User: The target is a putative tRNA (cytidine(34)-2'-O)-methyltransferase from Chlamydiaceae.

Target sequence: MRVVLHCPDIPQNTGNIGRTCVALGAELILVRPLGFSLADKFVKRAGMDYWDKLQLTVVDSIEEALHDVPEDQIFCLSTKGSASYTEFSLPSSGTYVFGSESKGLPKEILKKYYKNCLRIPMQQDIRSLNLATSVGIVLYEVVRQKTVALQKNPTV

Starting minibinder: GIPKTISTAGLRELFRRFQRAFDDSDDDNNPDISELFESFLLSFNRAKKAAPTGDADVSSPEFQEILRRANAYIAAHQ

The two are predicted to dock like this:
Amino acid sequence: MRVVLHCPDIPQNTGNIGRTCVALGAELILVRPLGFSLADKFVKRAGMDYWDKLQLTVVDSIEEALHDVPEDQIFCLSTKGSASYTEFSLPSSGTYVFGSESKGLPKEILKKYYKNCLRIPMQQDIRSLNLATSVGIVLYEVVRQKTVALQKNPTV
Amino acid sequence: GIPKTISTAGLRELFRRFQRAFDDSDDDNNPDISELFESFLLSFNRAKKAAPTGDADVSSPEFQEILRRANAYIAAHQ
Repeated sequence: MRVVLHCPDIPQNTGNIGRTCVALGAELILVRPLGFSLADKFVKRAGMDYWDKLQLTVVDSIEEALHDVPEDQIFCLSTKGSASYTEFSLPSSGTYVFGSESKGLPKEILKKYYKNCLRIPMQQDIRSLNLATSVGIVLYEVVRQKTVALQKNPTV
Repeated sequence: GIPKTISTAGLRELFRRFQRAFDDSDDDNNPDISELFESFLLSFNRAKKAAPTGDADVSSPEFQEILRRANAYIAAHQ
């Protein structure tokens, strides 16, 4: 599993996402510009026990983050996604791309990967979820799908 | 001096010691030390990715300077 955060703005969210990535053995890729320093106390506090275990990469563009990733392994989260995240096959080796808290993902990225544009269903009049919450929901659906597959084929 | 290769486990332990000293201090308001933390974090992650087990290449002048500063910081906070 790989998590890509495009220009994240809020240090607490990135710190919490880093903890989730460590818990699942996922790589975390941050695309600059960041709205905070990685030494920020809110990021530091969230990652205090996990920094040495986190697989972290920082890049200067989303193209750099996705350079060697097959297009069918790239999934983007957007409130404009046409189908629920549960309707997709979400591979453990997949790359899961999330936008900034303030702007989401650029339109050109959503257009390029439109076949794998996920949505988290919400009640009417709710605009969005917290970024760290959204990452948690998507990554644990990946885990759920892996678990269901193993239950159907319980051999190694 | 600092060897040009260090085991990945040894590099992880050095990073953990630096992180503990930094986390136990009020140096998050010190721009030189905050920059050192970020630089070490990113260099450690690059080295770890290149050599997940075995020996990490820390030979670059930039990495050598990071390790020298990290060792000095750890020593000052013991």

All structures and binding outcomes here are computed, not measured.

Does the binder mutation Asn45Met raise, lower or preserve binding?

Model: It raises predicted binding and becomes the template, the design that further mutations build on. Asn45, on the binder's second helix, touches target Leu56 and hydrogen-bonds to its backbone. Methionine gives up that bond but lies against target Trp51, Leu54 and Leu56, suggesting that this patch favors hydrophobic coverage. Elsewhere, binder Lys48 gains a hydrogen bond to the target's Trp51 backbone, while binder Arg16 loses its salt bridge to target Asp52.

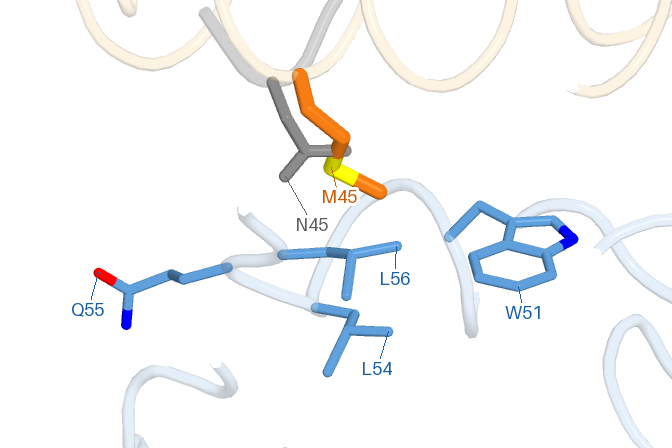
Asn45Met, with the old side chain in gray, the new one in orange, and target Trp51, Leu54, Gln55 and Leu56 in blue. The close-ups each come from a single predicted structure, whose polar contacts are dashed; the description keeps to bonds found in a majority of the models.

User: Does the Gln19Ala design gain or lose affinity relative to this template?

Model: It loses predicted affinity. Gln19, on the binder's first helix, hydrogen-bonds to target Trp51. Alanine touches target Met48 instead, which apparently does not make up for the missing bond.

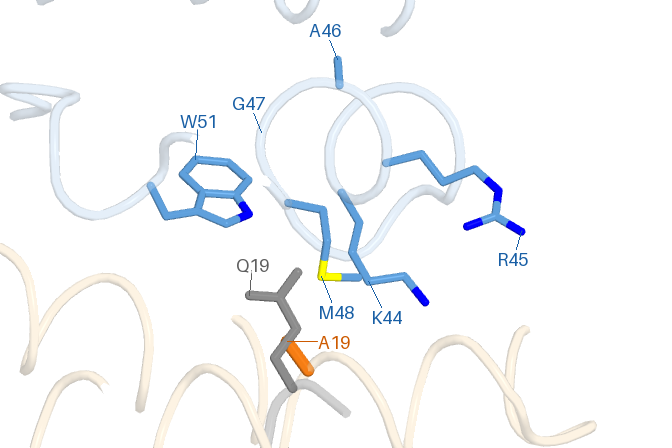
Gln19Ala with target Gly47, Met48 and Trp51.

User: Which binds more tightly, the Lys48Arg design or the template?

Model: The template is predicted to. At this second-helix position, both lysine and arginine hydrogen-bond to the backbone of target Trp51, Asp52 and Leu54, so the contacts do not explain the difference.

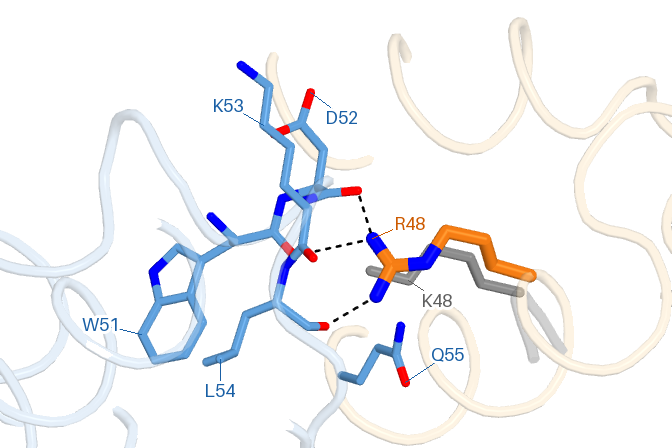
Lys48Arg with target Trp51, Asp52 and Leu54.

User: What does Leu41Thr do to binding?

Model: It lowers predicted binding sharply. Leu41, on the binder's second helix, rests against target Leu38 and Trp51, whereas threonine reaches only Trp51. Binder Glu38 also loses its hydrogen bond to the target's Leu38 backbone. A shorter, polar side chain probably covers this hydrophobic surface poorly.

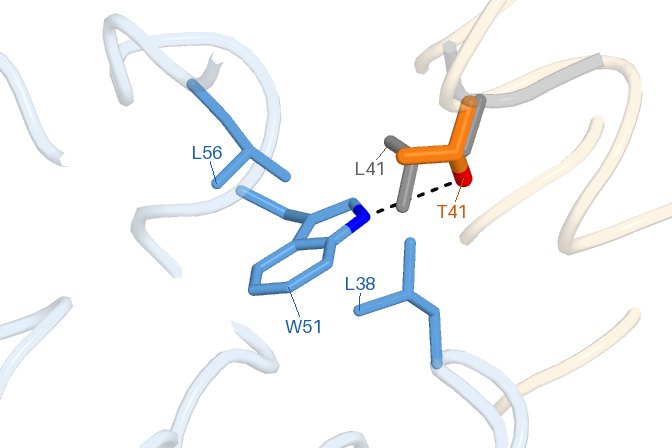
Leu41Thr with target Leu38, Trp51 and Leu56.

User: Is affinity gained or lost with Glu38His?

Model: Much of the predicted affinity is lost. Glu38, on the binder's second helix, lies along a target loop, hydrogen-bonding to Ser37 and the backbone of Leu38. Histidine cannot be placed reliably, so disruption of those bonds is only a possible explanation.

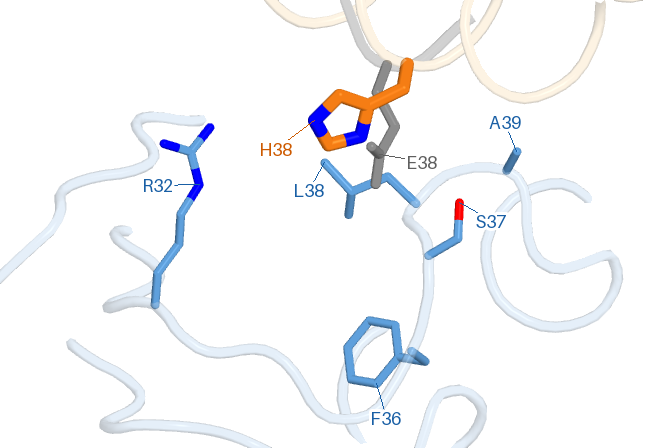
Glu38His with target Ser37, Leu38 and Ala39.

User: Between the Leu41Ile design and the template, which is the tighter binder?

Model: The template, in the predictions. Like threonine, isoleucine keeps target Trp51 but loses target Leu38. Both branch close to the backbone, so leucine's shape seems to matter, and isoleucine's greater hydrophobicity may explain its milder penalty.

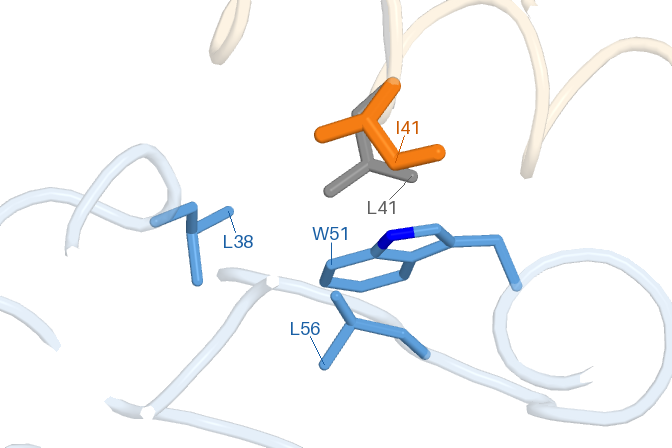
Leu41Ile with target Leu38, Trp51 and Leu56.

User: Does Phe37Leu raise, lower or preserve binding?

Model: It greatly lowers computed binding. From the binder's second helix, Phe37 spans target Leu38, Ala39, Lys44 and Trp51. Leucine retains only Ala39, and binder Glu38 loses its hydrogen bond to target Ser37. The broad ring probably fills a space that leucine cannot.

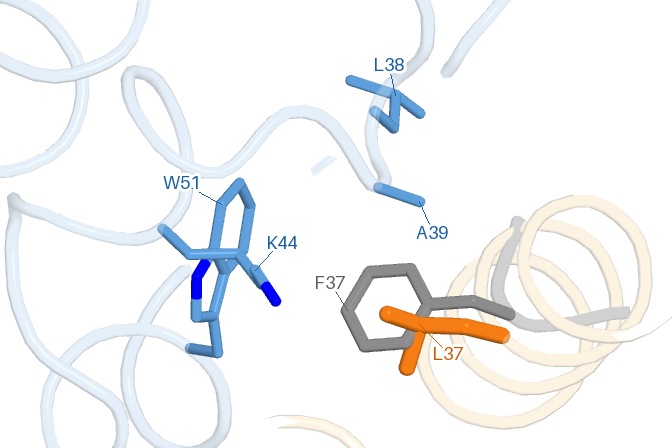
Phe37Leu with target Leu38, Ala39, Lys44 and Trp51.

User: Does the Glu38Ile design gain or lose affinity?

Model: It is expected to lose affinity. Isoleucine touches target Leu38 and Ala39, but its side chain cannot form glutamate's hydrogen bonds to that loop. Neighboring binder Phe37 also loses contact with target Leu38 and Trp51. Nonpolar contact alone seems a poor substitute here.

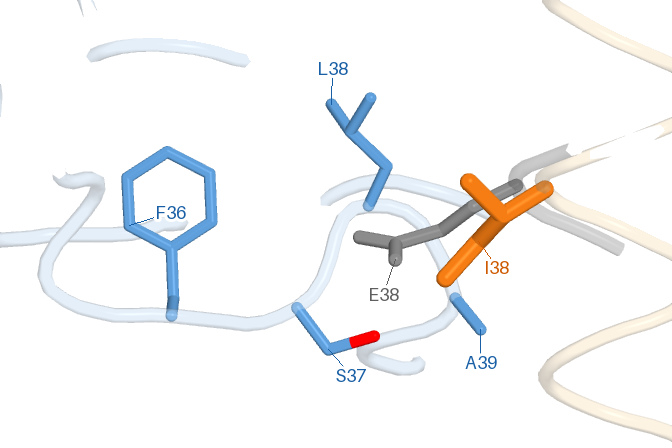
Glu38Ile with target Ser37, Leu38 and Ala39.

User: Which holds the target more tightly, the Phe44Ile design or the template?

Model: The template, as modelled. Phe44, on the binder's second helix, leans on target Met48, while isoleucine finds no lasting contact, probably because it is too short. Binder Phe37 also loses touch with target Trp51.

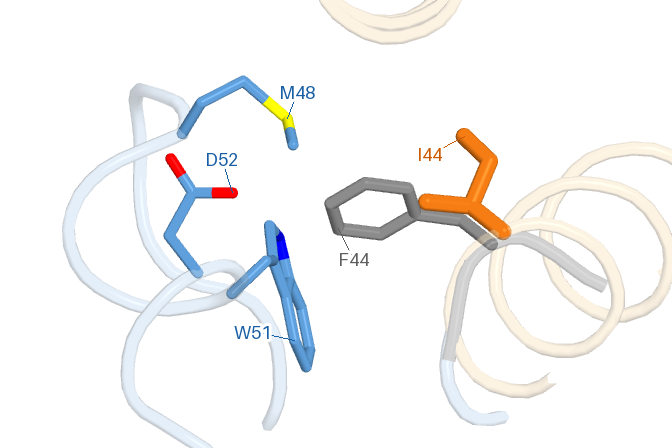
Phe44Ile with target Met48, Trp51 and Asp52.

User: How does Glu38Gln affect binding?

Model: It lowers predicted binding. Glutamine keeps the hydrogen bonds to target Ser37 and the Leu38 backbone, though it sits less snugly against Ser37, and binder Phe22 loses target Ala39. Since the bonds survive, glutamate's negative charge may itself contribute, perhaps by making them stronger.

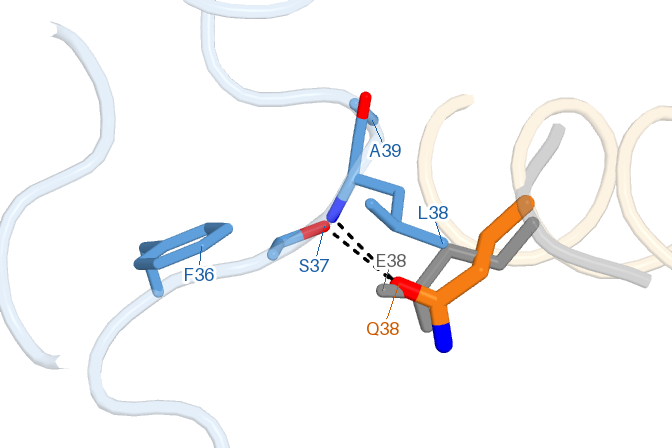
Glu38Gln with target Ser37, Leu38 and Ala39.

User: Does the binder gain or lose affinity with Phe44Tyr?

Model: It gains predicted affinity, so the template now carries Asn45Met and Phe44Tyr. Tyrosine keeps the ring's contact with target Met48. Binder Arg12 now reaches Met48 too, and binder Gln19 adds a hydrogen bond to the target's Gly47 backbone, although binder Phe37 loses target Trp51. The new hydroxyl shows no bond to the target, so the benefit may be indirect.

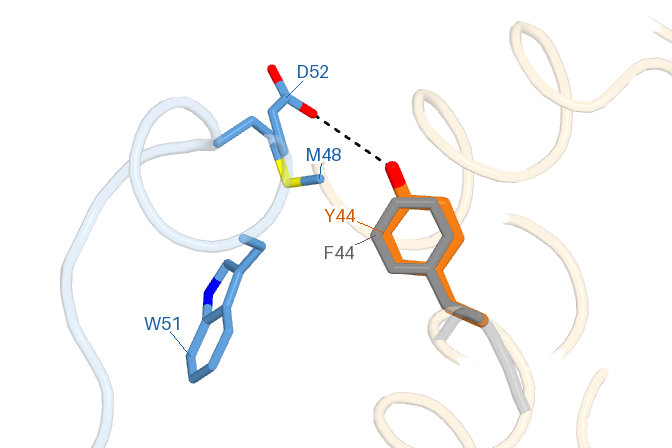
Phe44Tyr with target Met48, Trp51 and Asp52.

User: If Gln19Ala is made on this new template, which of the two binds more tightly?

Model: The template is again predicted to. Binder Gln19 now hydrogen-bonds to both target Trp51 and the Gly47 backbone, while alanine has no stable contact. Losing in both backgrounds suggests that this position needs a polar group with some reach.

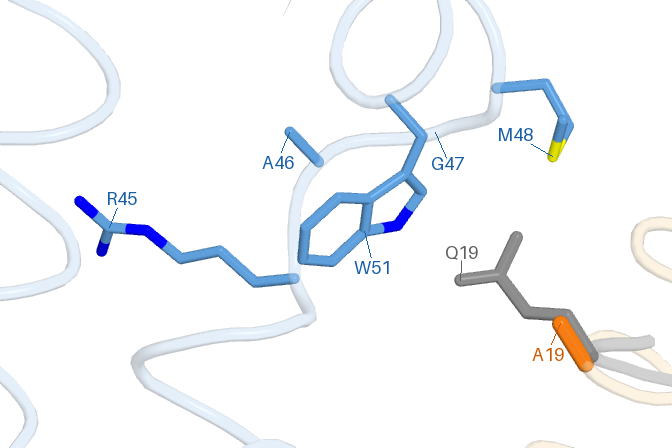
Gln19Ala with target Gly47, Met48 and Trp51.

User: Does Leu42Val raise, lower or preserve binding?

Model: It raises predicted binding and joins the template. Leu42, on the binder's second helix, touches target Leu38 and Val58. Valine keeps only Val58, and binder Glu38 eases away from target Ser37, but binder Leu41 now reaches target Leu56. The smaller side chain may let the helix settle against the target's strand.

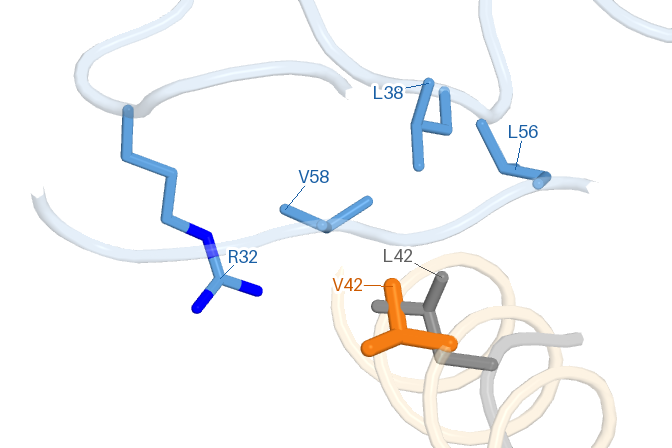
Leu42Val with target Leu38, Leu56 and Val58.

User: Does the Met45Leu design gain or lose affinity against that template?

Model: It loses modelled affinity. Binder Met45 bridges target Trp51 and Leu56, whereas leucine meets only Leu56, and binder Leu41 loses its own contact with that residue. Methionine's longer, flexible chain probably fits the patch better.

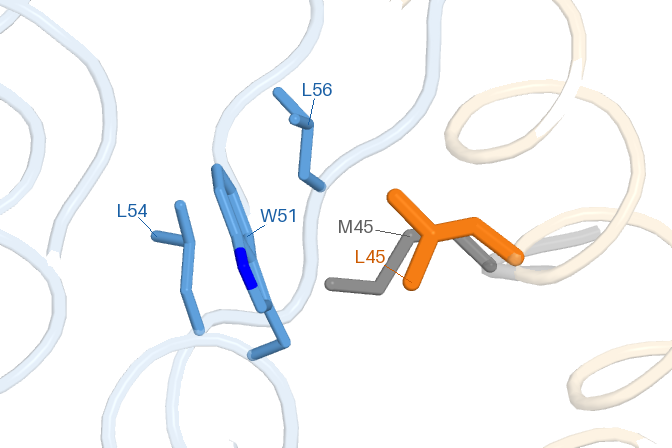
Met45Leu with target Trp51, Leu54 and Leu56.

User: Which binds more tightly, the Glu38Arg design or the template?

Model: The template, by a wide predicted margin. Arginine still touches target Leu38 but lacks glutamate's hydrogen bond to its backbone. Together with the histidine, isoleucine and glutamine results, this suggests that the loop prefers a negatively charged hydrogen-bond acceptor.

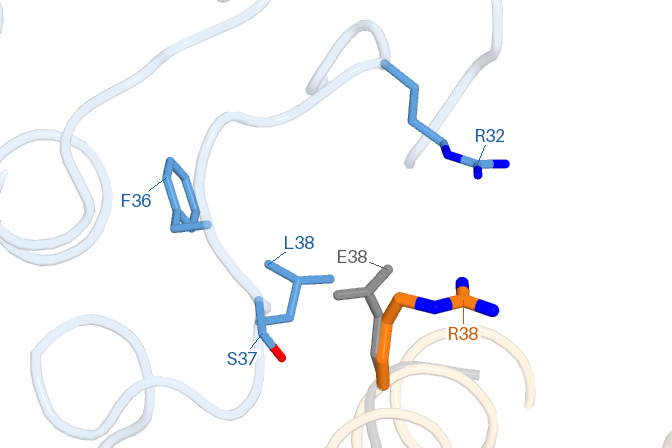
Glu38Arg with target Arg32, Ser37 and Leu38.

User: What happens to binding with Asp23Ala?

Model: Predicted binding falls steeply. Asp23, on the binder's first helix, forms a salt bridge with target Lys44, and alanine trades it for contact with target Met48. Binder Phe15 and Arg16 lose Met48, and Arg16 replaces binder Arg12 in pairing with target Asp52. The missing bridge to Lys44 is the likely cause, perhaps compounded by this rearrangement.

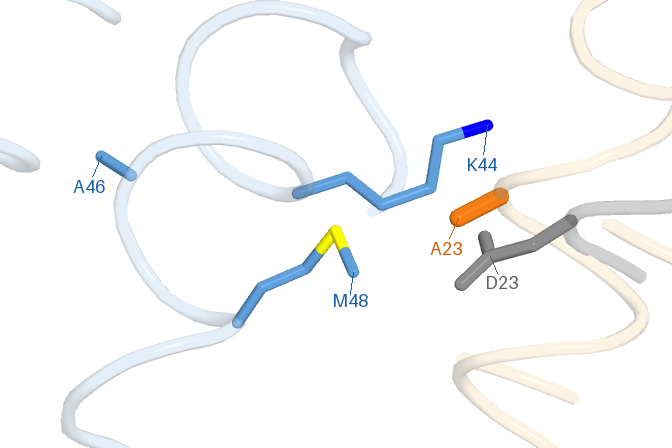
Asp23Ala with target Lys44, Ala46 and Met48.

User: Is affinity gained or lost with Arg16Glu?

Model: A large loss is predicted. Arg16, on the binder's first helix, lies against target Met48, while glutamate makes no persistent contact. Besides removing that packing, the mutation may bring a negative charge unfavorably close to target Asp52.

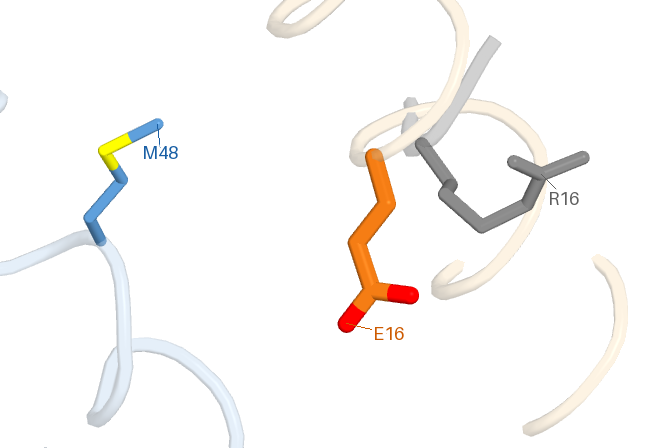
Arg16Glu with target Met48.

User: Which design is best overall?

Model: The one carrying Asn45Met, Phe44Tyr and Leu42Val. It is predicted to bind far better than the starting design, and its interface is modelled with confidence.

Final sequence: GIPKTISTAGLRELFRRFQRAFDDSDDDNNPDISELFESFLVSYMRAKKAAPTGDADVSSPEFQEILRRANAYIAAHQ

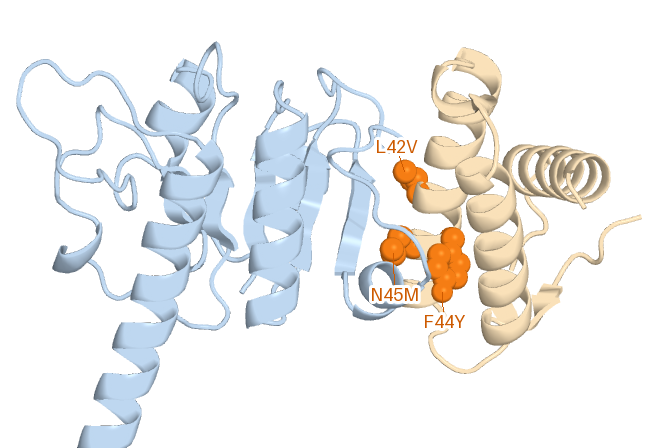
The whole final complex, with the target in pale blue, the binder in pale orange and the side chains that differ from the start as orange spheres.

User: What does this target want from a binder?

Model: The predictions favor a closely fitted hydrophobic face on the binder's second helix. That means an aromatic ring at 37 against target Leu38, Ala39 and Lys44, leucine at 41 and methionine at 45 over target Trp51 and Leu56, a compact valine at 42 beside target Val58, and tyrosine at 44 against target Met48.

They also favor specific polar residues around that face: glutamate at 38 for the target's Leu38 backbone, glutamine at 19 for target Gly47 and Trp51, aspartate at 23 for target Lys44, arginine at 16 alongside target Met48, and lysine rather than arginine at 48 for the target's Trp51 backbone.

The largest predicted penalties come from reversing the charge at binder position 16 or 38, putting histidine at 38, removing the acid at 23 or the ring at 37, and placing threonine at 41. Smaller ones follow alanine at 19, glutamine or isoleucine at 38, isoleucine at 41 or 44, and leucine at 45, so even a swap between hydrophobic residues has to respect shape and reach.